Designing an antibody against the CcgAII protein

A leucine on a loop of CcgAII, a protein from Enterobacteriaceae, sits among side chains from both halves of the antibody fragment studied here. All the structures and outcomes that follow are computer predictions, and none has been checked by experiment.

Target sequence: MSDTVLDNNLRTQFNDISKRIMPMCGLIYELYQQRFSVEIDSVIDALPIAEREFALELARNEFDYLSLSERETQIQDFREDGLCSHGLDPDCCPCGCGM

Starting antibody: VH: QVQLQQSGPELVRPGASVKISCKASGYTFTGYYMNWVKQRPGQGLEWIGWITSNGLFTKYNEKFKGKATLTVDKSSSTAFMQLSSLTSEDSAVYFCATFRLSKSDYWGQGTTVTVSS VL: DIVMTQAAFSNPVTLGTSASISCRSSKSVLLLPGLTLLYWYLQRPGQSPQLLIYRATKRGSGVPDRFSGSGSGTDFALRISRVEAEDVGVYYCGQAVTQPMTFGTGTKLELK

This is the structural model for those sequences.
Amino acid sequence: MSDTVLDNNLRTQFNDISKRIMPMCGLIYELYQQRFSVEIDSVIDALPIAEREFALELARNEFDYLSLSERETQIQDFREDGLCSHGLDPDCCPCGCGM
Amino acid sequence: QVQLQQSGPELVRPGASVKISCKASGYTFTGYYMNWVKQRPGQGLEWIGWITSNGLFTKYNEKFKGKATLTVDKSSSTAFMQLSSLTSEDSAVYFCATFRLSKSDYWGQGTTVTVSS
Amino acid sequence: DIVMTQAAFSNPVTLGTSASISCRSSKSVLLLPGLTLLYWYLQRPGQSPQLLIYRATKRGSGVPDRFSGSGSGTDFALRISRVEAEDVGVYYCGQAVTQPMTFGTGTKLELK
């Protein structure tokens, strides 16, 4: 796949994900970043290995993607604010943070 | 030290346009919504809209569609708001601001726009 | 639009006593369980608004512990214990759960 075709396809896909996620996050960009980046991880994991670094750089440079480690750092602030490590109410977390 | 620095006061005639800048320094410009807020003299705060730091997405309060246009220049870490077809009701202080989930938000110092006939 | 209603608070207070400022939203400002997007700001004369409280109950960075936020759903309050001279100004509540973002009309705190 040419770099131009791959770039255009990824931008379209990332924009569609952004448009779907953004209304679910109120006016809080940090929440958008967390949720968008989880979706981007899934997209990248489904790509051929040869395309993954290009997709990651595009997501990072143009779409404010946060890696898992960067999201974990941001989540420490969530814990001080009464949220679980996943940015959710502990009682609603699928990892059992408050069950 | 994080700062949002806005352009200086504007005195303009009715029907003209004005463009206000908001330059971010002290942190990466990327990774937030830049919001704009209007405050008329002696009155409360009115949200105008936001733009993402990459310029790809905007949202406007319906009251300001057609009045305000938001843009960014990523290379200079600067957001802009253009106000068109100015009337006396546009005379106000305009703030840029970030609203965050965390302990801090940031506000510019405000830009006074005075529309005078 | 979510209408944010603040009581017209003009009751002057004595230095060192407590004050309470109310805010009511026309709809819930809960985005997700445990995530209430209700903010309190102080605007001192000639200044930009300053964040006091985020997420209804959390103090902003550098905000003294004499400021506290409470409430849930649609009814919220800001309490100021031991009021000081620098607390004079206009207090706004705001919501960030739905567009447009909206603010209350403001409550002015005055000293006797």
């Amino acid at each position: 796949m040419s770099d131009t075709v791959l770039d255009n396809n990824l931008r379209t896909q990332f924009n569609d994900i952004s448009k779907r996620i953004m209304p679910m996050c109120g006016l809080i960009y940090e929440l958008y970043q967390q949720r968008f980046s989880v979706e981007i991880d899934s997209v990248i994991d489904a790509l051929p290995i040869a395309e993954r670094e290009f997709a990651l750089e595009l997501a990072r440079n143009e779409f404010d993607y946060l890696s898992l480690s960067e999201r974990e750092t941001q989540i420490q602030d969530f814990r001080e604010d009464g949220l679980c490590s996943h940015g959710l109410d502990p009682d609603c977390c699928p990892c059992g943070c408050g069950m | 030290q994080v700062q949002l620095q806005q352009s200086g006061p504007e005195l303009v005639r009715p029907g003209a346009s004005v463009k206000i800048s908001c330059k971010a320094s002290g942190y990466t410009f990327t990774g937030y919504y830049m919001n704009w807020v209007k405050q008329r003299p002696g009155q409360g705060l009115e949200w105008i809209g936001w733009i993402t730091s990459n310029g790809l997405f905007t949202k406007y309060n319906e009251k300001f569609k057609g009045k305000a246009t938001l843009t960014v220049d990523k290379s200079s870490s600067t957001a802009f708001m253009q106000l068109s077809s100015l009337t006396s009701e546009d005379s106000a202080v305009y703030f840029c601001a970030t609203f965050r989930l965390s302990k801090s938000d940031y506000w510019g110092q405000g830009t006074t726009v005075t529309v005078s006939s | 639009d979510i209408v944010m209603t603040q009581a017209a608070f003009s009751n002057p207070v004595t230095l060192g006593t407590s004050a309470s400022i109310s805010c009511r939203s026309s709809k819930s400002v809960l985005l997700l369980p445990g995530l209430t997007l209700l903010y309190w700001y102080l605007q001192r004369p000639g200044q930009s608004p300053q964040l006091l409280i985020y997420r209804a109950t959390k103090r902003g960075s550098g905000v003294p512990d004499r400021f506290s936020g409470s409430g849930s759903g649609t009814d919220f309050a800001l309490r100021i214990s031991r009021v000081e001279a620098e607390d004079v100004g206009v207090y706004y509540c705001g919501q960030a759960v739905t567009q447009p973002m909206t603010f209350g009309t403001g409550t002015k705190l005055e000293l006797k």

Antibody residues carry the label VH or VL and are numbered sequentially along each chain. Unlabelled residues belong to the target.

The leucine is Leu27. In the starting model, VH Tyr33, VH Trp47, VH Trp50, VL Ala96, VL Gln99 and VL Met101 surround it. Farther out, VH Arg100 forms a salt bridge with Glu30, and VL Arg55 forms one with Asp81. Each mutant is built from and compared with the current lead, initially this starting antibody.

Does a mutant with VH N35H, VL P33Y and VL L37Y hold the target more tightly? VH Asn35 grazes Leu27, VL Pro33 rests against Cys92, and VL Leu37 lies against Ile28.

Result: Seemingly not; its predicted grip loosens greatly. The model cannot place this antibody reliably, so its new contacts are unknown. All three swaps add bulky rings and may crowd the interface, but none can be singled out.

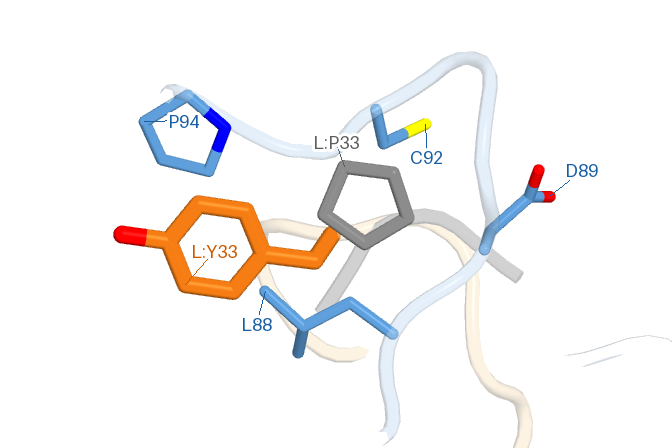
VL P33Y near Leu88, Asp89, Cys92 and Pro94, with the old side chain gray, the new one orange and target residues blue. The close-ups each come from a single predicted structure, whose polar contacts are dashed; the description keeps to bonds found in a majority of the models.

Is VH Y33F an upgrade over the current lead? VH Tyr33, in CDR-H1, lies against Leu27, Ile28 and Tyr29.

Result: Yes, it is a large predicted upgrade, and this mutant becomes the current lead. VH Phe33 keeps those contacts and also reaches Met22. The swap removes only a hydroxyl group. Burying a hydroxyl without a good hydrogen-bond partner is costly, so the plain ring probably suits this oily patch better.

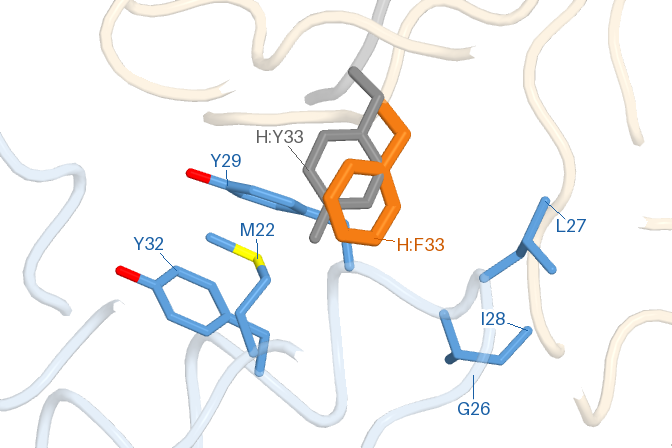
VH Y33F beside Met22, Leu27, Ile28 and Tyr29.

What happens to binding with VH T30W, VH G31M and VL M101W? VH Thr30 hydrogen-bonds to Gln33, VH Gly31 skims Tyr29, Gln33 and Asp64, and VL Met101 touches Leu27.

Result: Predicted binding gets much weaker. VH Trp30 loses the hydrogen bond, and both it and VH Met31 make only glancing contact. VL Trp101 still meets Leu27, but VH Trp47 and VH Trp50 no longer do. Despite some new contacts elsewhere, the added bulk may disturb the fit around that leucine.

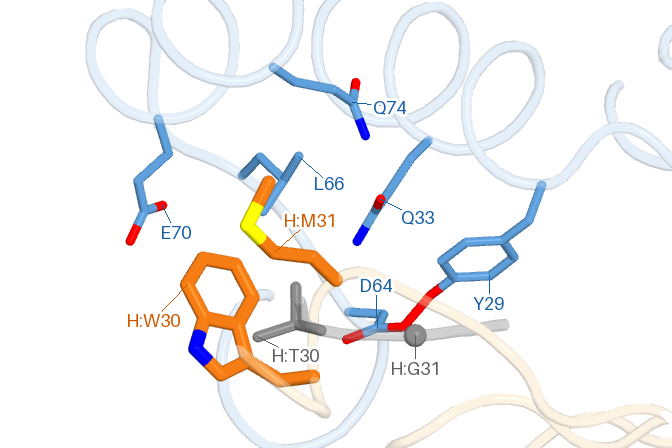
VH T30W and VH G31M near Tyr29, Gln33, Asp64 and Leu66.

Does the VH F33Q mutant grip the target more tightly? VH Phe33 contacts Met22, Leu27, Ile28 and Tyr29.

Result: Seemingly not; the modelled grip is far looser. VH Gln33 hydrogen-bonds to the Leu27 backbone and touches Tyr29, but gives up Met22 and Ile28. VH Trp47 and VH Trp50 also lose their hold on Leu27. A hydrogen bond apparently cannot replace the ring's broad nonpolar surface, which fits phenylalanine outdoing tyrosine as well.

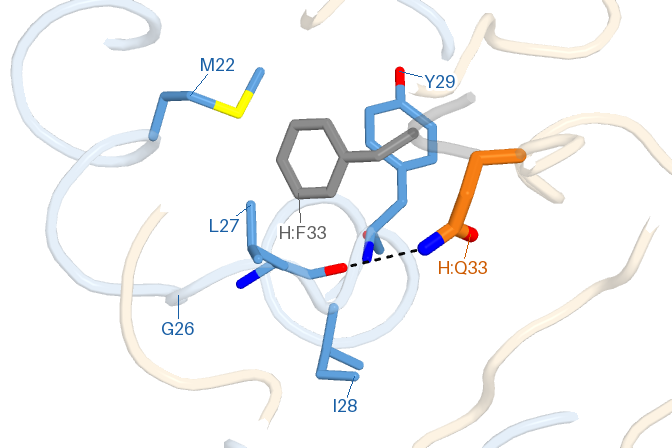
VH F33Q beside Met22, Leu27, Ile28 and Tyr29.

Are VH G31D, VH Y32F and VL L37M together an upgrade? VH Gly31 lies lightly against Tyr29, Gln33 and Asp64, VH Tyr32 brushes Tyr29, and VL Leu37 contacts Ile28.

Result: No, they are a large predicted downgrade. VH Asp31 and VH Phe32 only skim Tyr29, while VL Met37 keeps Ile28. VH Thr52 loses Tyr29, and the hydrogen bond to Asp64 passes from VH Asn54 to VH Ser53. Replacing glycine may strain the loop, and an acid near Asp64 may be unwelcome, though neither effect is isolated.

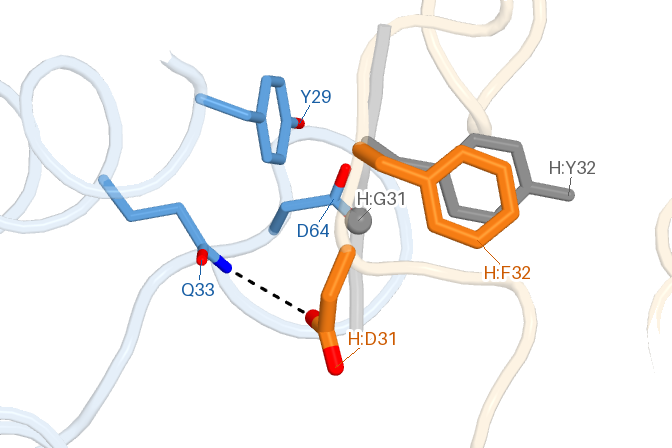
VH G31D and VH Y32F near Tyr29, Gln33 and Asp64.

How does binding respond to VH T52D, VL Y39H and VL R55L? VH Thr52 sits against Tyr29, and VL Tyr39 grazes Ile28. VL Arg55 touches Asp81 and Leu83 and hydrogen-bonds to the Asp81 backbone.

Result: It is predicted to get much weaker. No dependable arrangement of the complex emerges. Leucine cannot offer arginine's charge or hydrogen bonds, and aspartate puts a charge beside an aromatic ring, so there are several plausible causes.

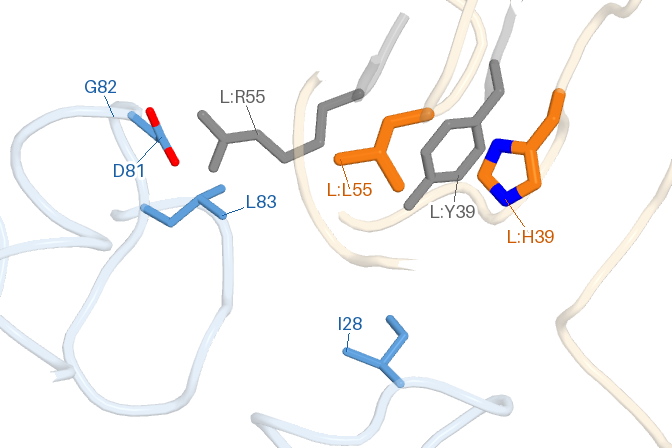
VL R55L and VL Y39H near Ile28, Asp81, Gly82 and Leu83.

Does a mutant with VH N54L, VH L56I and VL Y39T hold on more tightly? In CDR-H2, VH Asn54 hydrogen-bonds to Asp64 and VH Leu56 leans on Phe63. VL Tyr39 is in faint contact with Ile28.

Result: Seemingly not; its computed grip loosens sharply. VH Leu54 remains against Asp64 but cannot hydrogen-bond with its side chain. VH Ile56 meets Glu62 instead of Phe63, and VL Thr39 has no lasting contact. Oily side chains now face acids, a likely mismatch, although the VL swap may also contribute.

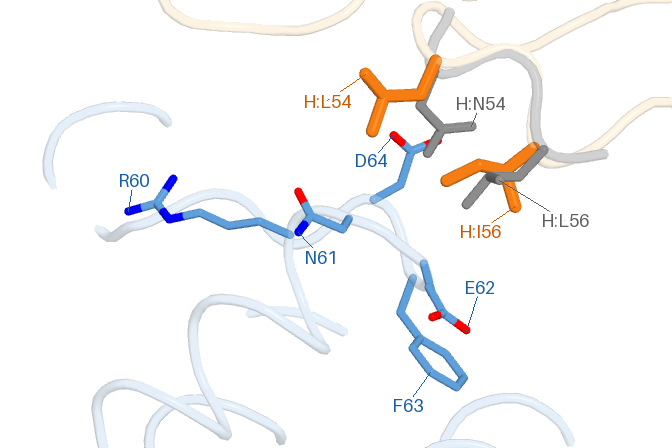
VH N54L and VH L56I near Glu62, Phe63 and Asp64, with the old antibody overlaid on the new pose.

Is the combination of VH F29L, VH S102T and VL P100Q an upgrade? VH Ser102, in CDR-H3, brushes Asp81, while VH Phe29 and VL Pro100 make no consistent contact with the target.

Result: Yes, it is a predicted upgrade, and all three swaps pass into the current lead. VH Thr102 sits more fully against Asp81, while the other two positions still make no steady contact. VH Thr30 gains Leu66, VH Thr52 gains Met22 and VH Ser53 hydrogen-bonds to Asp64, although VH Trp47 leaves Leu27. Threonine's extra methyl group may help, or the other swaps may reposition the loops, so the credit is shared.

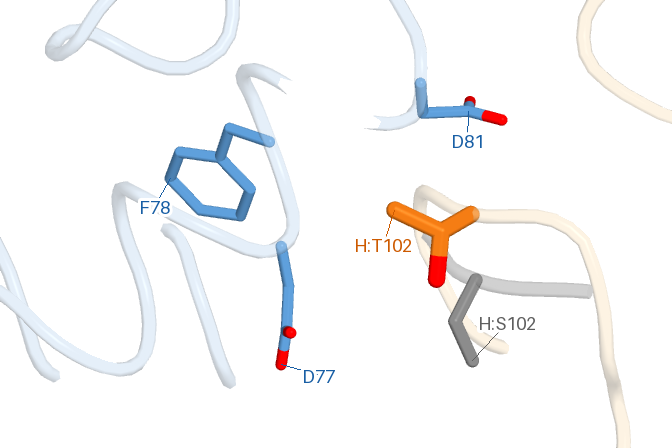
VH S102T near Asp77, Phe78 and Asp81.

What happens to binding if we go with VL P33E? In the current lead, VL Pro33 in CDR-L1 only skims Leu88 and Cys92.

Result: Nothing really; predicted binding is roughly unchanged, and the lead stays. VL Glu33 rests against Cys92, while VH Leu101 loses Ile28. This position seems peripheral enough to accept a charge without benefiting from it.

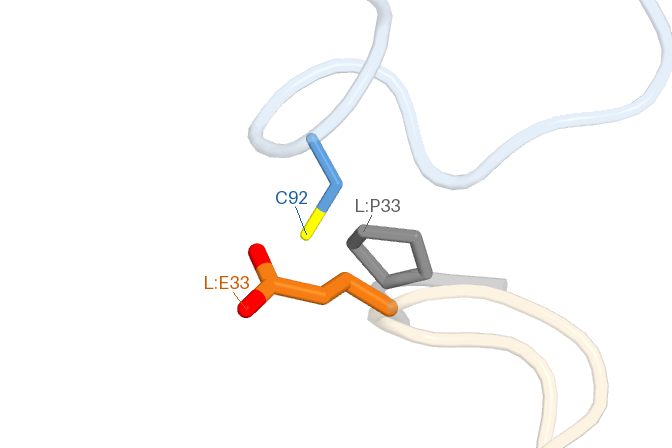
VL P33E beside Cys92.

Does a mutant with VH F99P, VL L30V and VL P33E grip more tightly? VH Phe99 grazes Leu27, Ile28 and Glu30, VL Leu30 has no regular target partner, and VL Pro33 brushes Leu88 and Cys92.

Result: Seemingly not; its predicted grip stays similar. VH Pro99 just reaches Leu27, VL Glu33 just reaches Cys92, and VL Val30 stays out of contact. These side chains probably contribute little to the interface.

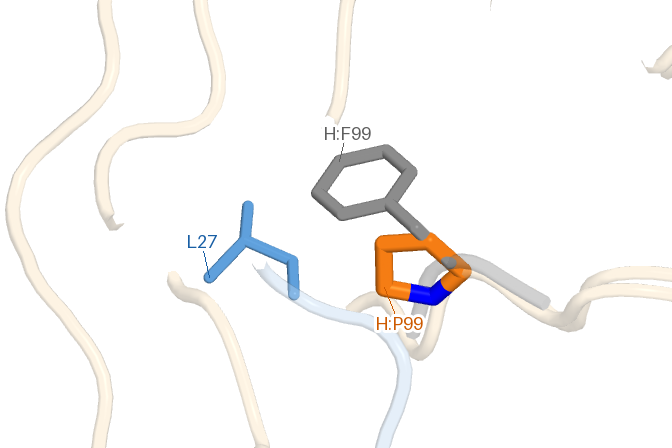
VH F99P near Leu27.

Is VH T30L an upgrade over the current lead? VH Thr30 hydrogen-bonds to Gln33 through both side chain and backbone, and touches Leu66.

Result: No, the model makes it a sideways move. VH Leu30 only brushes Gln33 and Gln74. However, the VH Gly31 backbone picks up a hydrogen bond to Gln33 and VH Leu29 meets Glu70, which may offset the loss.

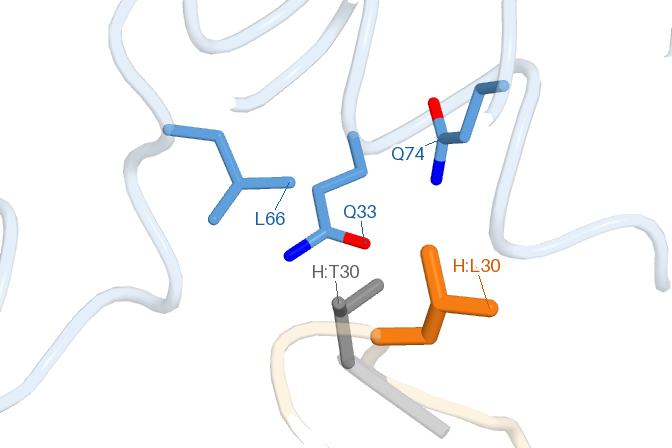
VH T30L near Gln33, Leu66 and Gln74.

What do VH F57L, VH T102K and VL R55W do to binding? VH Phe57 lies along a target helix at Asn15, Ser18, Lys19 and Met22. VH Thr102 touches Asp81, and VL Arg55 forms a salt bridge with Asp81 and contacts Leu83.

Result: Predicted binding gets weaker. VH Leu57 keeps only Lys19 and Met22. VH Lys102 forms a salt bridge with Asp77 and touches Phe78, while VL Trp55 covers Phe78, Asp81 and Leu83 without a charge. The gains apparently fail to repay the reduced helix coverage, the lost Asp81 salt bridge and hydrogen bonds lost elsewhere.

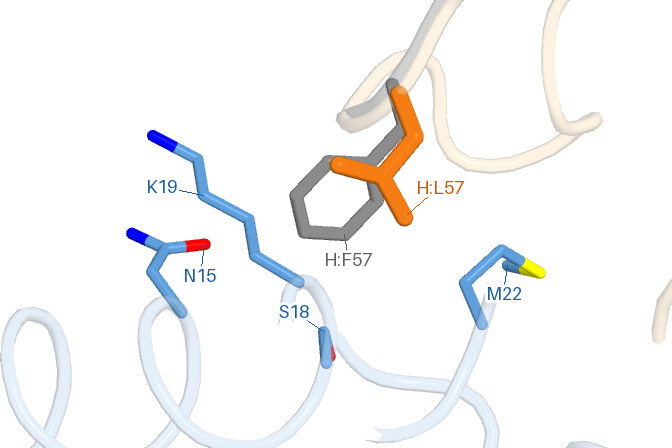
VH F57L beside Asn15, Ser18, Lys19 and Met22.

Does VH F99P alone tighten the hold? The original VH Phe99 has light contact with Leu27, Ile28 and Glu30.

Result: Seemingly not; the computed grip stays similar. VH Pro99 brushes the same residues, VH Leu101 gains side-chain contact with Glu30, and VH Asn54 loses its hydrogen bond to Asp64. As in the earlier combination, this ring seems dispensable.

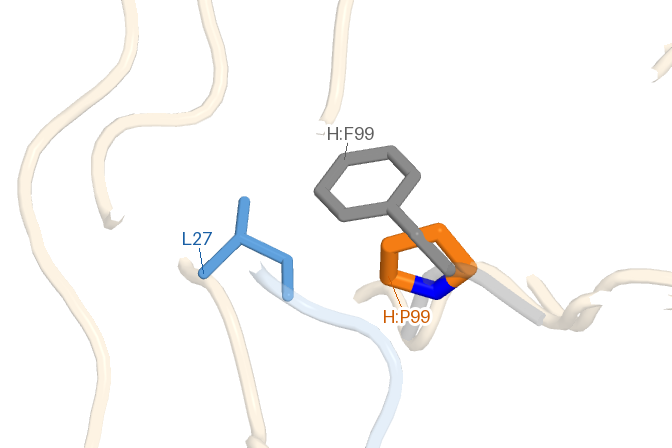
VH F99P on its own, near Leu27.

Is VL G60A an upgrade? VL Gly60, in CDR-L2, has no stable contact with the target.

Result: No, it is predicted to be a sideways move. VL Ala60 makes none either, so its methyl group is probably too distant to matter.

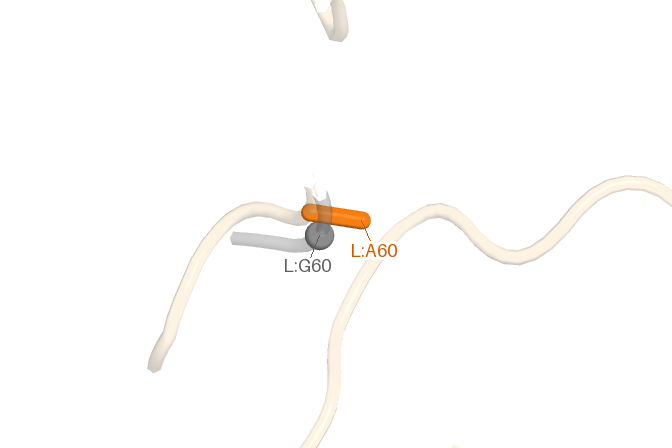
VL G60A, with no target residue close enough to draw.

What happens to binding with VH G31E, VL G34R and VL A96S? VH Gly31 skims Tyr29, Gln33 and Asp64, and VL Gly34 skims Asp89 and Cys92. VL Ala96 touches Leu27 and shares a backbone-to-backbone hydrogen bond with it.

Result: Modelled binding gets weaker. VH Glu31 presses against Tyr29 and Asp64, bringing like charges together, and VH Thr30 loses Gln33 and Leu66. VL Ser96 still touches Leu27 but hydrogen-bonds to the Gly26 backbone instead. VL Arg34 gains a salt bridge with Asp91, apparently not enough to compensate. Repulsion may contribute, but uncharged methionine at VH 31 also appears in a losing mutant, so size could matter too.

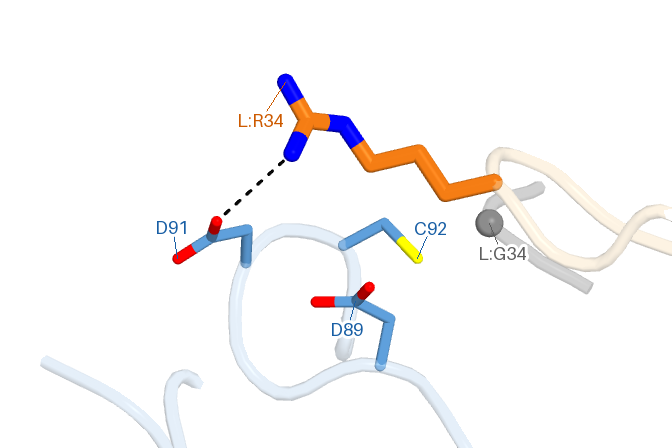
VL G34R beside Asp89, Asp91 and Cys92.

Does the VH S104T mutant hold on more tightly? VH Ser104, in CDR-H3, makes no persistent contact with the target.

Result: Seemingly not; its predicted grip stays similar. VH Thr104 also stays clear, which probably explains the lack of change.

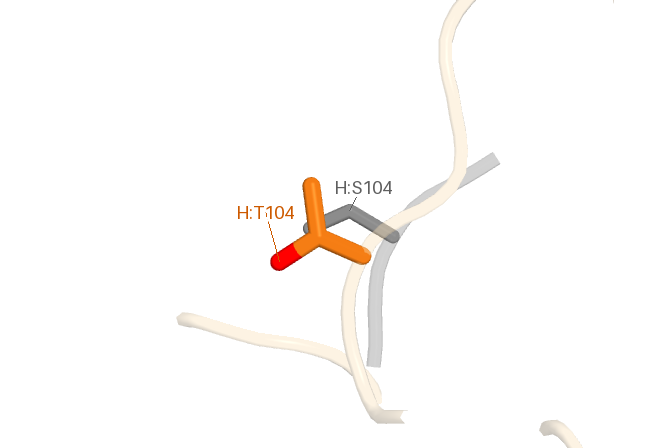
VH S104T, with no target residue within drawing range.

The best design overall carries VH Y33F together with VH F29L, VH S102T and VL P100Q. It is predicted to bind far better than the starting antibody, and its interface is modelled with confidence.

Final antibody: VH: QVQLQQSGPELVRPGASVKISCKASGYTLTGYFMNWVKQRPGQGLEWIGWITSNGLFTKYNEKFKGKATLTVDKSSSTAFMQLSSLTSEDSAVYFCATFRLTKSDYWGQGTTVTVSS VL: DIVMTQAAFSNPVTLGTSASISCRSSKSVLLLPGLTLLYWYLQRPGQSPQLLIYRATKRGSGVPDRFSGSGSGTDFALRISRVEAEDVGVYYCGQAVTQQMTFGTGTKLELK

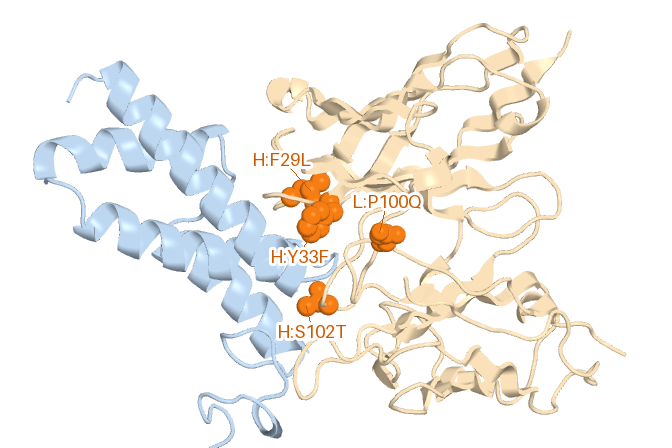
The whole final complex, with the target pale blue, the antibody pale orange and the side chains that differ from the start as orange spheres.

The predictions favor a nonpolar centre over Met22, Leu27, Ile28 and Tyr29. The clearest preference is at VH 33, where phenylalanine beats both tyrosine and glutamine. VH Trp50, VL Leu37, VL Ala96 and VL Met101 complete this centre, with VH Phe57 covering the nearby helix and VH Leu101 reaching Phe78 and Leu83.

Around it, the favored design gives the target's acids polar or positive partners: VH Ser53, VH Asn54 and VH Lys74 for Asp64, VH Arg100 for Glu30, and VL Tyr54 and VL Arg55 for Asp81, with VH Thr102 alongside. Support for these is less direct, since they are either never swapped or swapped only in groups. VH 30, VH 99, VH 104, VL 33 and VL 60 each tolerate a single swap without gain.

On the same grouped evidence, the predictions argue against replacing VH Gly31 with a large or acidic residue, adding bulky rings around Leu27 and Ile28, or exchanging the polar partners of Asp64 and Asp81 for oily ones.